Designing an antibody Fv against otoconin-22

A phenylalanine sits on a helix at this site, with other aromatic side chains beside it and acidic loop residues nearby. It belongs to our target, otoconin-22, a phospholipase A2 homolog from Xenopus laevis.

Target: TPAQFDEMIKVTTIIYGLANFSDYGCHCGLNNQGMPVDDIDWCCHSQDCCYNKAEMSGCNPVTQTYRFYVEEQKKVECMKASNRCEKMICECDEKAANCFRKELEDYNIYFRNFSSLGACRGPRPFC

Starting Fv: VH: EVQLVESGGGLVQPGGSLRLSCAASGFTVSKYPIHWVRQAPGKGLEWVGLILSSQDITIYDPKFQDRATISADNSKNTAYLQMNSLRAEDTAVYYCARIRKLSLLYWGQGTLVTVSS VL: DIQMTQSPSSLSASVGDRVTITCRASRDIEKYLNWYQQKPGKAPKVLIYYADNLLEGVPSRFSGSGSGTDYTLTISSLQPEDFATYYCLQNLELPLTFGQGTKVEIK

In silico complex, binder last:
């Protein structure tokens, strides 16, 4: 669920506080329009694509719960899933959280709440 | 290797205008905000503004809003700062810079603008 | 705009001394604070980002601390090459704003 993803972000991006990715660029959080503004925003676009694939398989990213644990290096791992939807959604979120950790060095505070500038225009990239 | 090089500085009369260039190499200018920062002789650092050319966004410190224009030419991988209605207090070294690791990590060497009659 | 007040404006110290420089923000900047070193005729060089993260290649005698509105740069044992002007920068909000600088002179 979105709440579990928020917990993943908090444990994988120890430099950034709460909500740093919940409204970022054009594709992070509820945003889904226009060209991604940076590689972090591309992580979010990829998560959206991952969710679409799961939804086509009959899974609901908004309601599907899962469990994960944190390894010593702040890396998250999905627990052994009890069903396919749990596995698919957790893996979408795990991949996104690890993508953020990889791209952390190019985080730009300016892109917080970026969509309020009205700049997220035009078509989104295909998956 | 990331590199920024400013040019276009020089002597200009009060009331005049000048366009500074920031040529980038090692990265694509349209992918990252380009910042402009200036420093008057013997004084501190002052942020002027930025451009994110991929989104056609420019943001300025309000004190420069009416007389500065930041632009970019993506085919030349270059950002520009146009300053108009120049005064003596605009005498400064002008830098362009790029953020990485939540800091202005990459800087050019600066170009001097002297406003004097 | 967020105001950054830096102190002292200058200091003189001997090689080996512990030096501290402080910055105060006019409101909570959530650790979005950098420390820069600038030598005459050169562009500034970042030492520390996010209040307390040392850039790769920066000597370990430099450290940063603080939260909220109050931040400190410490040089634990001053070296001759540390003669420079130091600036803090907040980057929580635009416009980005710098402290006025601290000139460190070595005797």
């Amino acid at each position: 669920t979105p709440a579990q993803f928020d917990e993943m972000i908090k444990v994988t991006t120890i430099i950034y506080g709460l909500a740093n990715f919940s409204d970022y660029g054009c594709h992070c959080g509820l945003n889904n329009q226009g060209m991604p503004v940076d590689d972090i925003d591309w992580c979010c676009h990829s998560q959206d694509c991952c969710y679409n694939k799961a939804e086509m398989s009959g899974c609901n990213p908004v309601t599907q719960t899962y469990r994960f644990y944190v390894e010593e290096q702040k890396k998250v791992e999905c627990m052994k899933a009890s069903n396919r939807c749990e596995k698919m959604i957790c893996e979408c979120d795990e991949k996104a959280a690890n993508c953020f950790r990889k791209e952390l060095e190019d985080y730009n505070i300016y892109f917080r709440n970026f969509s309020s500038l009205g700049a997220c225009r035009g078509p989104r990239p295909f998956c | 290797e990331v590199q920024l090089v400013e040019s276009g500085g020089g002597l200009v009369q009060p009331g005049g205008s000048l366009r500074l260039s920031c040529a980038a190499s090692g990265f694509t200018v349209s992918k990252y905000p380009i910042h402009w920062v200036r420093q008057a002789p013997g004084k501190g650092l002052e942020w002027v503004g930025l451009i994110l050319s991929s989104q056609d966004i420019t943001i300025y410190d309000p004190k420069f809003q009416d007389r500065a224009t930041i632009s970019a030419d993506n085919s030349k991988n270059t950002a520009y700062l146009q300053m108009n209605s120049l005064r003596a207090e605009d005498t400064a070294v002008y830098y362009c810079a790029r953020i990485r690791k939540l800091s202005l990590l990459y800087w050019g060497q600066g170009t001097l603008v002297t406003v004097s009659s | 705009d967020i105001q950054m007040t830096q102190s002292p404006s200058s200091l003189s110290a001997s090689v080996g001394d512990r030096v501290t420089i402080t910055c105060r923000a006019s409101r909570d900047i959530e650790k979005y604070l950098n420390w820069y070193q600038q030598k005459p005729g050169k562009a500034p060089k970042v030492l520390i980002y996010y209040a307390d993260n040392l850039l790769e290649g920066v000597p370990s005698r430099f450290s940063g601390s603080g939260s909220g509105t109050d931040y400190t740069l410490t040089i634990s044992s001053l070296q001759p090459e540390d003669f420079a002007t130091y600036y803090c920068l907040q980057n929580l909000e635009l416009p980005l704003t710098f402290g006025q600088g601290t000139k460190v002179e070595i005797k």

All structures and binding outcomes here are computed, not measured. Numbering runs sequentially along each chain, rather than by an antibody scheme. Binder residues are marked heavy-chain or light-chain, and the residues they touch belong to the target. The starting Fv is our first running best.

Mutant 1. Heavy-chain L102 rests against Y16 and Y107. Rank L102→F against the running best: which is predicted to bind more strongly? Result: Neither; they look equivalent, so leucine stays. The ring keeps Y107 and exchanges Y16 for L18 and L104. Other contacts form, including some with Y110, while heavy-chain K101 loses its salt bridge to E105. Gains and losses may cancel.

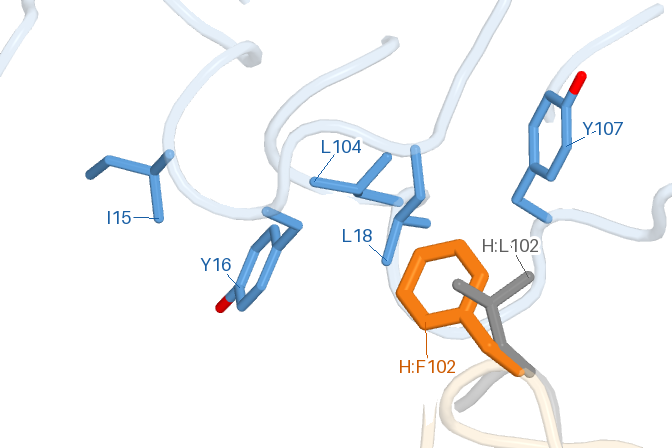
Heavy-chain L102→F near Y16, L18, L104 and Y107, with the old side chain gray, the new one orange and target residues blue. In every panel, a dashed line is a polar contact in that particular model; the description keeps to bonds found in a majority of the models.

Mutant 2. Heavy-chain Y32 touches D106, P33 touches F111, R100 forms salt bridges with E105 and D106, and L102 meets Y16 and Y107. Is Y32→W + P33→R + R100→N + L102→N predicted to harm or help the complex? Result: Very harmful, and we discard it. The model cannot place this Fv reliably. Removing a positive charge from the acidic loop and putting polar groups against aromatic rings could both hurt, but we cannot separate the mutations.

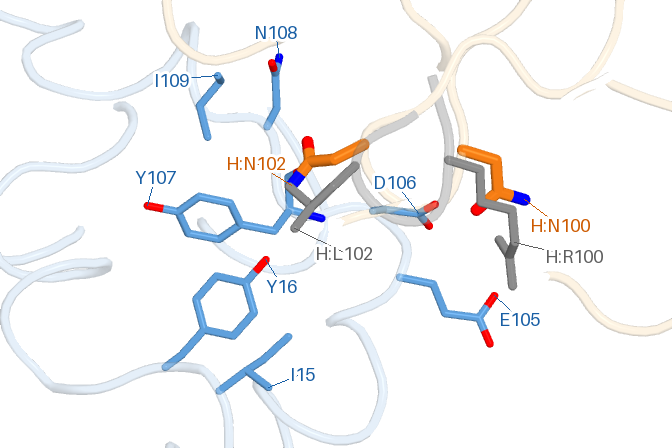
Heavy-chain L102→N and R100→N near Y16, E105, D106 and Y107.

Mutant 3. Light-chain Y32 lies against I109. Does Y32→R leave predicted affinity intact? Result: No, it drops sharply, so tyrosine stays. No dependable pose emerges. Arginine is probably a poor replacement for a ring covering a hydrophobic side chain, and it may also be repelled by the target's nearby R112.

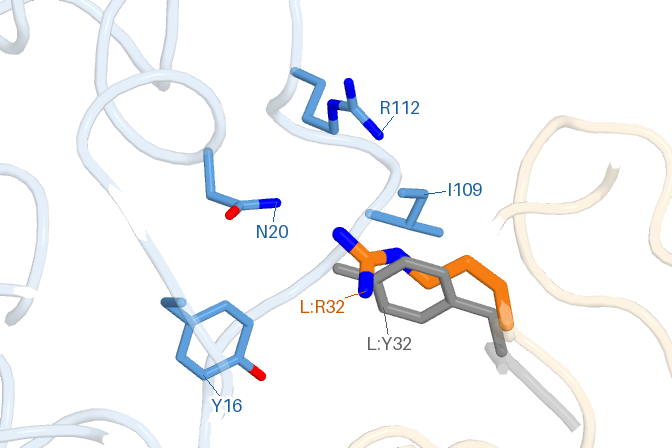
Light-chain Y32→R near I109 and R112.

Mutant 4. Heavy-chain Y32 touches D106, I57 touches F114, R100 pairs with E105 and D106, and K101 holds E105 by a salt bridge and a backbone hydrogen bond. Rank Y32→F + I57→Y + R100→Y + K101→H against the running best: which should bind more strongly? Result: The running best, by a wide predicted margin. The mutant's placement is uncertain. Lost positive charge opposite the acidic loop is a plausible cause, though crowding at position 57 could contribute.

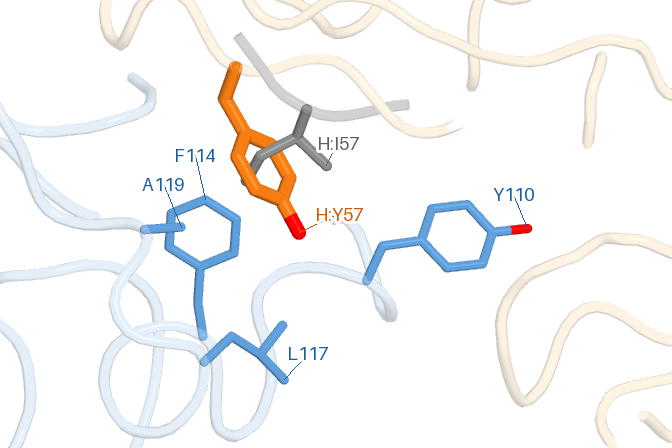
Heavy-chain I57→Y near Y110, F114, L117 and A119.

Mutant 5. Heavy-chain L52 touches F111 and F114, and Q55 touches V37 and F114; light-chain K31 and N53 have no lasting target contact. Is heavy-chain L52→F + Q55→F + light-chain K31→R + N53→K predicted to harm or help? Result: Very helpful, and the whole set enters the running best. Heavy-chain F52 adds V37 and F55 adds A119, although heavy-chain K31 loses a salt bridge to D39. Light-chain R31 makes no lasting contact and K53 only grazes I15. The rings probably cover the hydrophobic patch better, but this mutant isolates no single mutation.

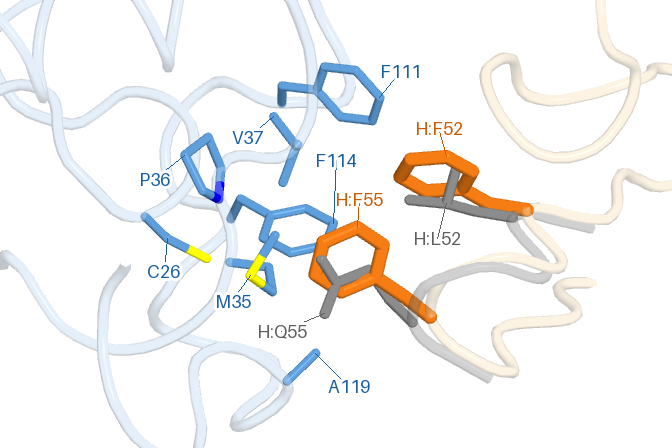
Heavy-chain Q55→F and L52→F near V37, F111, F114 and A119.

Mutant 6. Heavy-chain F52 meets V37, F111 and F114, I59 meets Y110, R98 pairs with D106, and L102 touches Y16 and Y107. Does F52→D + I59→T + R98→H + L102→I leave predicted affinity intact? Result: No, it falls steeply, and we keep none of them. There is no trustworthy pose to inspect. Burying aspartate among hydrophobic residues would be costly, as might losing the arginine's charge, so the blame remains unassigned.

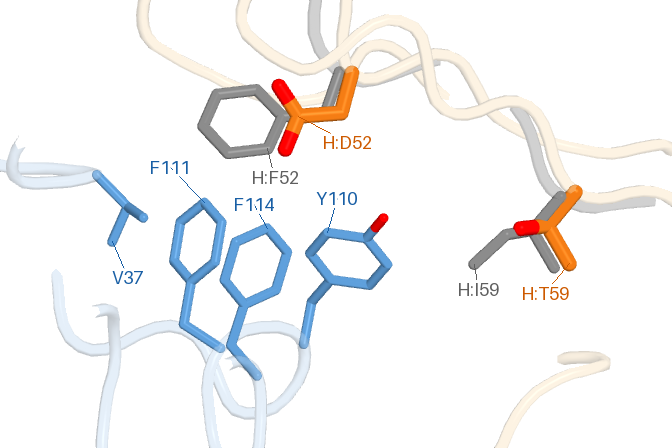
Heavy-chain F52→D and I59→T near V37, Y110, F111 and F114.

Mutant 7. Heavy-chain F55 lies against V37, F114 and A119. Rank F55→L against the running best: which is the stronger predicted binder? Result: The running best, by far. Leucine keeps V37 and F114 but misses A119, while heavy-chain P33 loses F111 and F52 loses F114. Being hydrophobic is apparently not enough here; the larger ring may also help seat its neighbours.

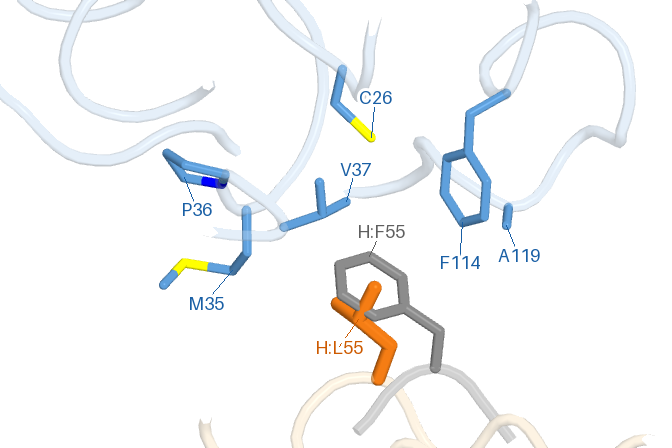
Heavy-chain F55→L near V37, F114 and A119.

Mutant 8. Heavy-chain I59 and light-chain L94 both touch Y110; heavy-chain I99 brushes N108, and L102 meets Y16 and Y107. Is heavy-chain I59→R + I99→T + L102→S + light-chain L94→N predicted to harm or help? Result: Very harmful, so it is dropped. Light-chain N94 still touches Y110, but heavy-chain R59 only skims Y110 and L117, T99 skims N108, and S102 skims E105 and Y107. Heavy-chain R98 also loses its salt bridge to D106. Together, the polar replacements probably give up too much hydrophobic packing.

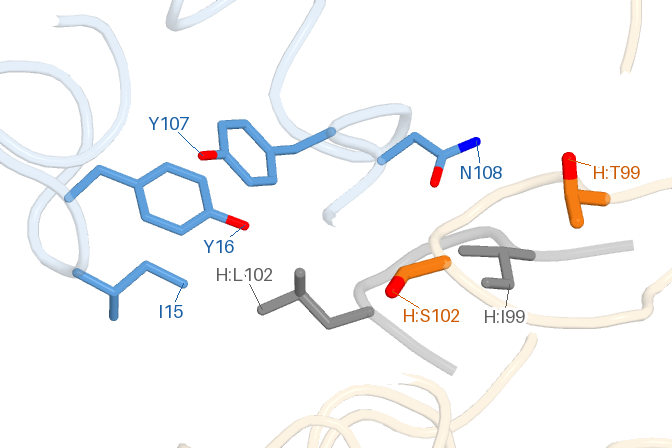
Heavy-chain L102→S and I99→T near Y16, Y107 and N108.

Mutant 9. Light-chain E30 forms a salt bridge with R112. Does E30→I leave predicted affinity intact? Result: No, it drops greatly, and glutamate stays. Isoleucine finds no stable partner, and heavy-chain R98 loses its bridge to D106 while R100 loses its packing against E105. The original charge pair may help orient the whole Fv.

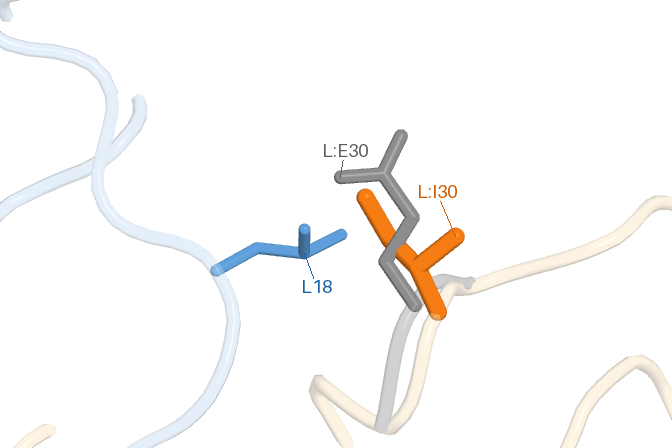
Light-chain E30→I near L18, with the old binder overlaid on the new pose.

Mutant 10. Consider again heavy-chain F55, against V37, F114 and A119. Rank F55→M against the running best: which should bind more strongly? Result: The running best is predicted to be plainly stronger, and stays. Methionine reaches the same residues, but heavy-chain F52 loses F114. Its length may explain why it costs less than leucine, while a flexible chain still seems inferior to a flat ring.

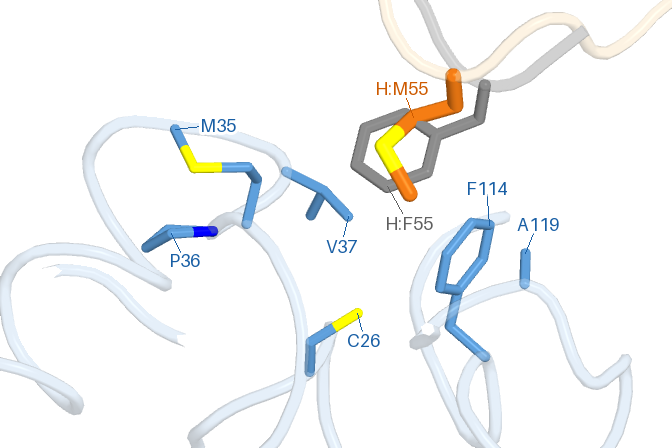
Heavy-chain F55→M near V37, F114 and A119.

Mutant 11. Heavy-chain P33 touches F111. Is P33→L predicted to harm or help the complex? Result: Helpful, and it joins the running best. Leucine reaches Y110 as well as F111, probably filling space that proline leaves open. The surroundings adjust: heavy-chain F55 trades A119 for M35, F52 loses F114, and light-chain Y50 loses I15.

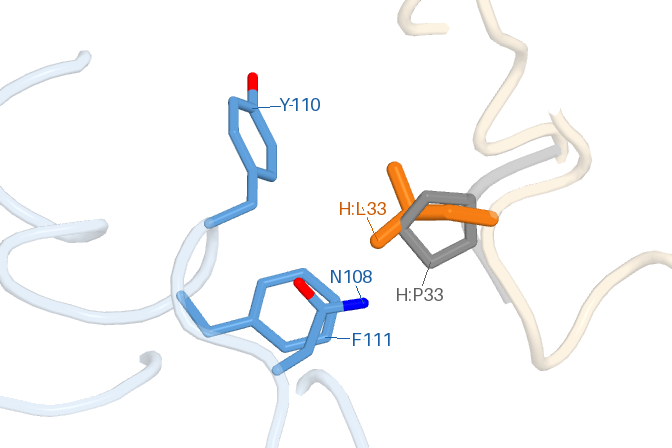
Heavy-chain P33→L near Y110 and F111.

Mutant 12. Heavy-chain Y32 now only grazes D106. Does Y32→F leave predicted affinity intact? Result: Yes, but without a clear gain, so tyrosine stays. Phenylalanine grazes D106 too; heavy-chain F55 regains A119 and L102 loses Y107. The hydroxyl seems to contribute little.

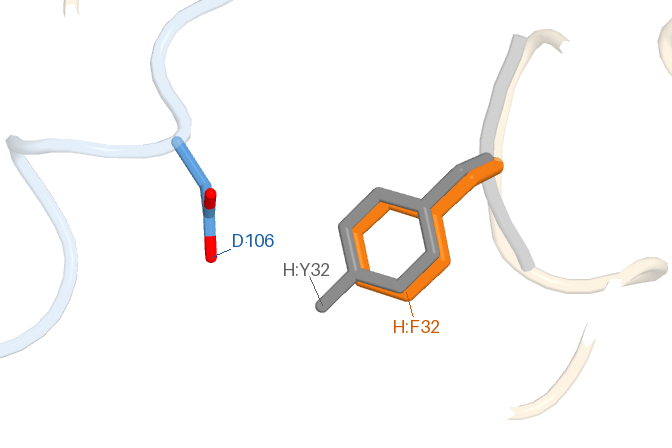
Heavy-chain Y32→F near D106.

Mutant 13. Heavy-chain D56 makes no lasting contact with the target. Rank D56→G against the running best: which is predicted to bind more strongly? Result: Neither; they look alike, and we keep aspartate. Glycine makes no lasting contact either. Although its neighbours touch F114, this side chain appears to lie outside the interface.

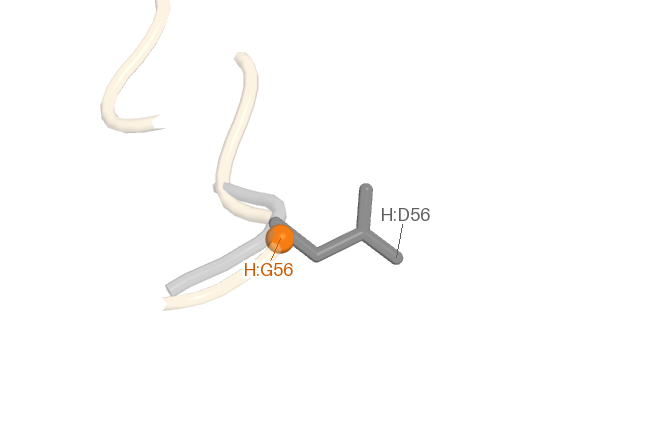
Heavy-chain D56→G, with no target residue close enough to draw.

Mutant 14. Light-chain L55 has no regular partner on the target. Is L55→I predicted to harm or help? Result: Neither; it is roughly neutral and is not kept. Isoleucine also stays clear of the target, which probably explains the indifference. Heavy-chain F55 picks up A119, without evident benefit.

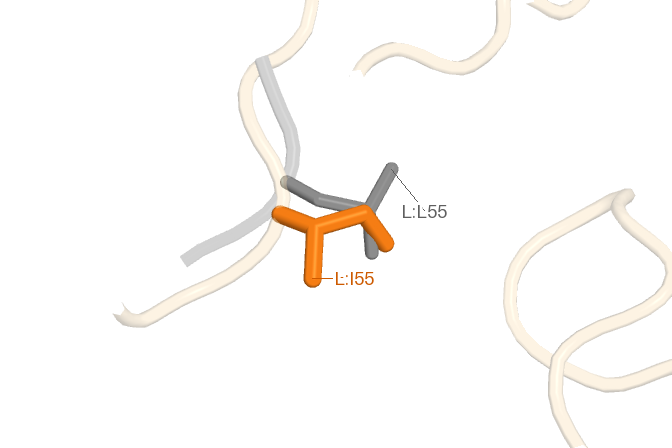
Light-chain L55→I, with no target residue within drawing range.

Mutant 15. Heavy-chain Y32 has just a glancing contact with D106. Does Y32→H leave predicted affinity intact? Result: Yes, it is about the same, and the running best stands. Histidine has no persistent target contact. Together with the phenylalanine result, this suggests that the touch on D106 is dispensable.

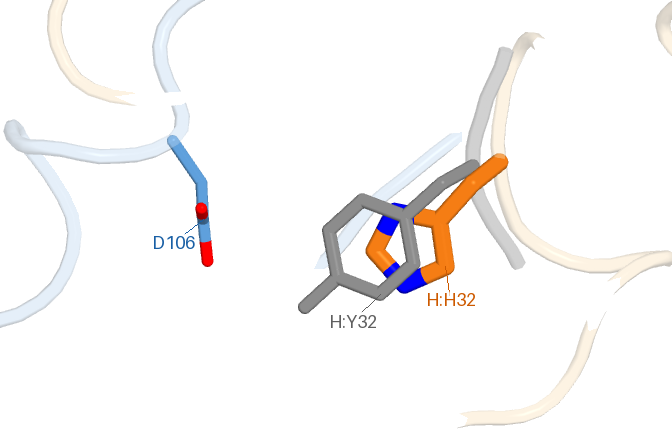
Heavy-chain Y32→H near D106.

Mutant 16. Heavy-chain R100 lies against E105 and forms salt bridges with it and D106. Rank R100→K against the running best: which should bind more strongly? Result: Neither; the predictions are similar, so arginine stays. Lysine still lies against E105 but bridges only to D106, and heavy-chain F55 gains A119. A long, positive side chain seems sufficient.

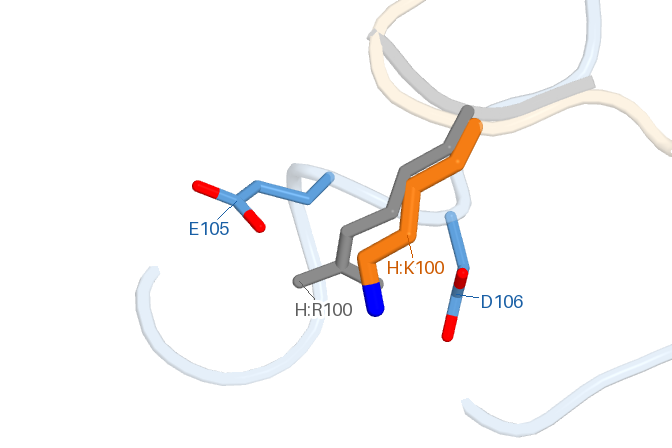
Heavy-chain R100→K near E105 and D106.

Mutant 17. Heavy-chain I57 rests on F114. Is I57→V predicted to harm or help the complex? Result: Harmful, so isoleucine stays. Valine still touches F114, and heavy-chain F52, F55 and I99 even gain F114, A119 and Y110, respectively. The contacts do not explain the loss, though the shorter side chain may fit less snugly.

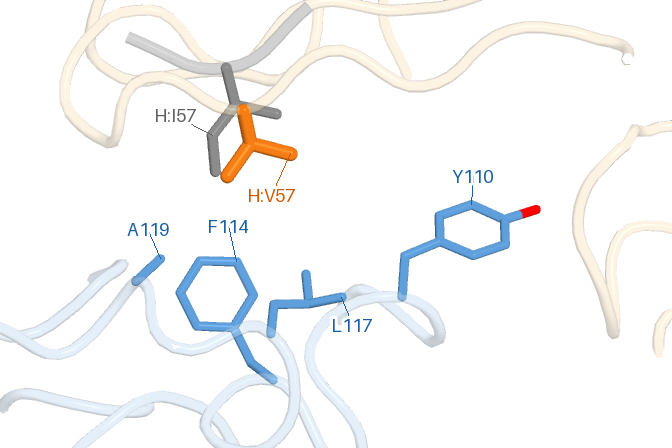
Heavy-chain I57→V near Y110, F114, L117 and A119.

The overall best is mutant 11, which carries heavy-chain P33→L + L52→F + Q55→F + light-chain K31→R + N53→K. It is predicted to bind far more strongly than the starting Fv, with a confidently modelled interface.

Final Fv: VH: EVQLVESGGGLVQPGGSLRLSCAASGFTVSKYLIHWVRQAPGKGLEWVGLIFSSFDITIYDPKFQDRATISADNSKNTAYLQMNSLRAEDTAVYYCARIRKLSLLYWGQGTLVTVSS VL: DIQMTQSPSSLSASVGDRVTITCRASRDIERYLNWYQQKPGKAPKVLIYYADKLLEGVPSRFSGSGSGTDYTLTISSLQPEDFATYYCLQNLELPLTFGQGTKVEIK

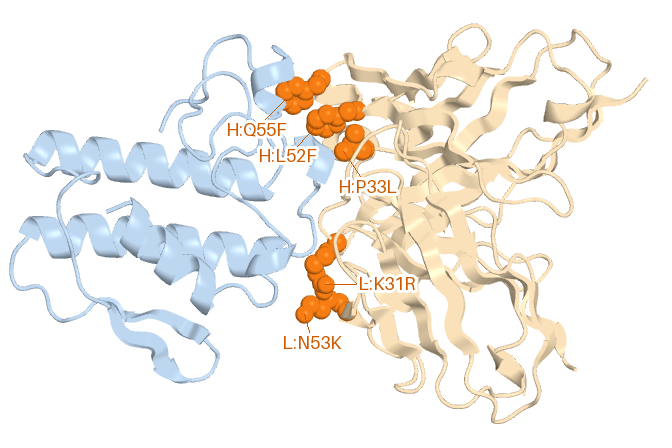
The final complex, with the target pale blue, the binder pale orange and side chains that differ from the start as orange spheres.

What, then, does this target want? The predictions favor close hydrophobic cover over M35, V37, Y110, F111 and F114. In the heavy chain, that means phenylalanine at 55, leucine rather than proline at 33, and isoleucine rather than valine at 57. Heavy-chain F52 also fits, though it is never tested alone. Light-chain Y32 covers I109, light-chain L94 meets Y110, and leucine or phenylalanine at heavy-chain 102 meets Y107.

The predictions also favor matched charges: heavy-chain R98, K101 and a basic residue at 100 facing E105 and D106, and light-chain E30 facing R112. Heavy-chain 32 and 56 and light-chain 55 tolerate the single substitutions tried. They argue against trimming heavy-chain 55 or 57, removing the charge of light-chain E30 and putting arginine at light-chain 32. The combined mutants also warn against stripping basic residues or making hydrophobic contacts polar, without telling us which mutation costs most.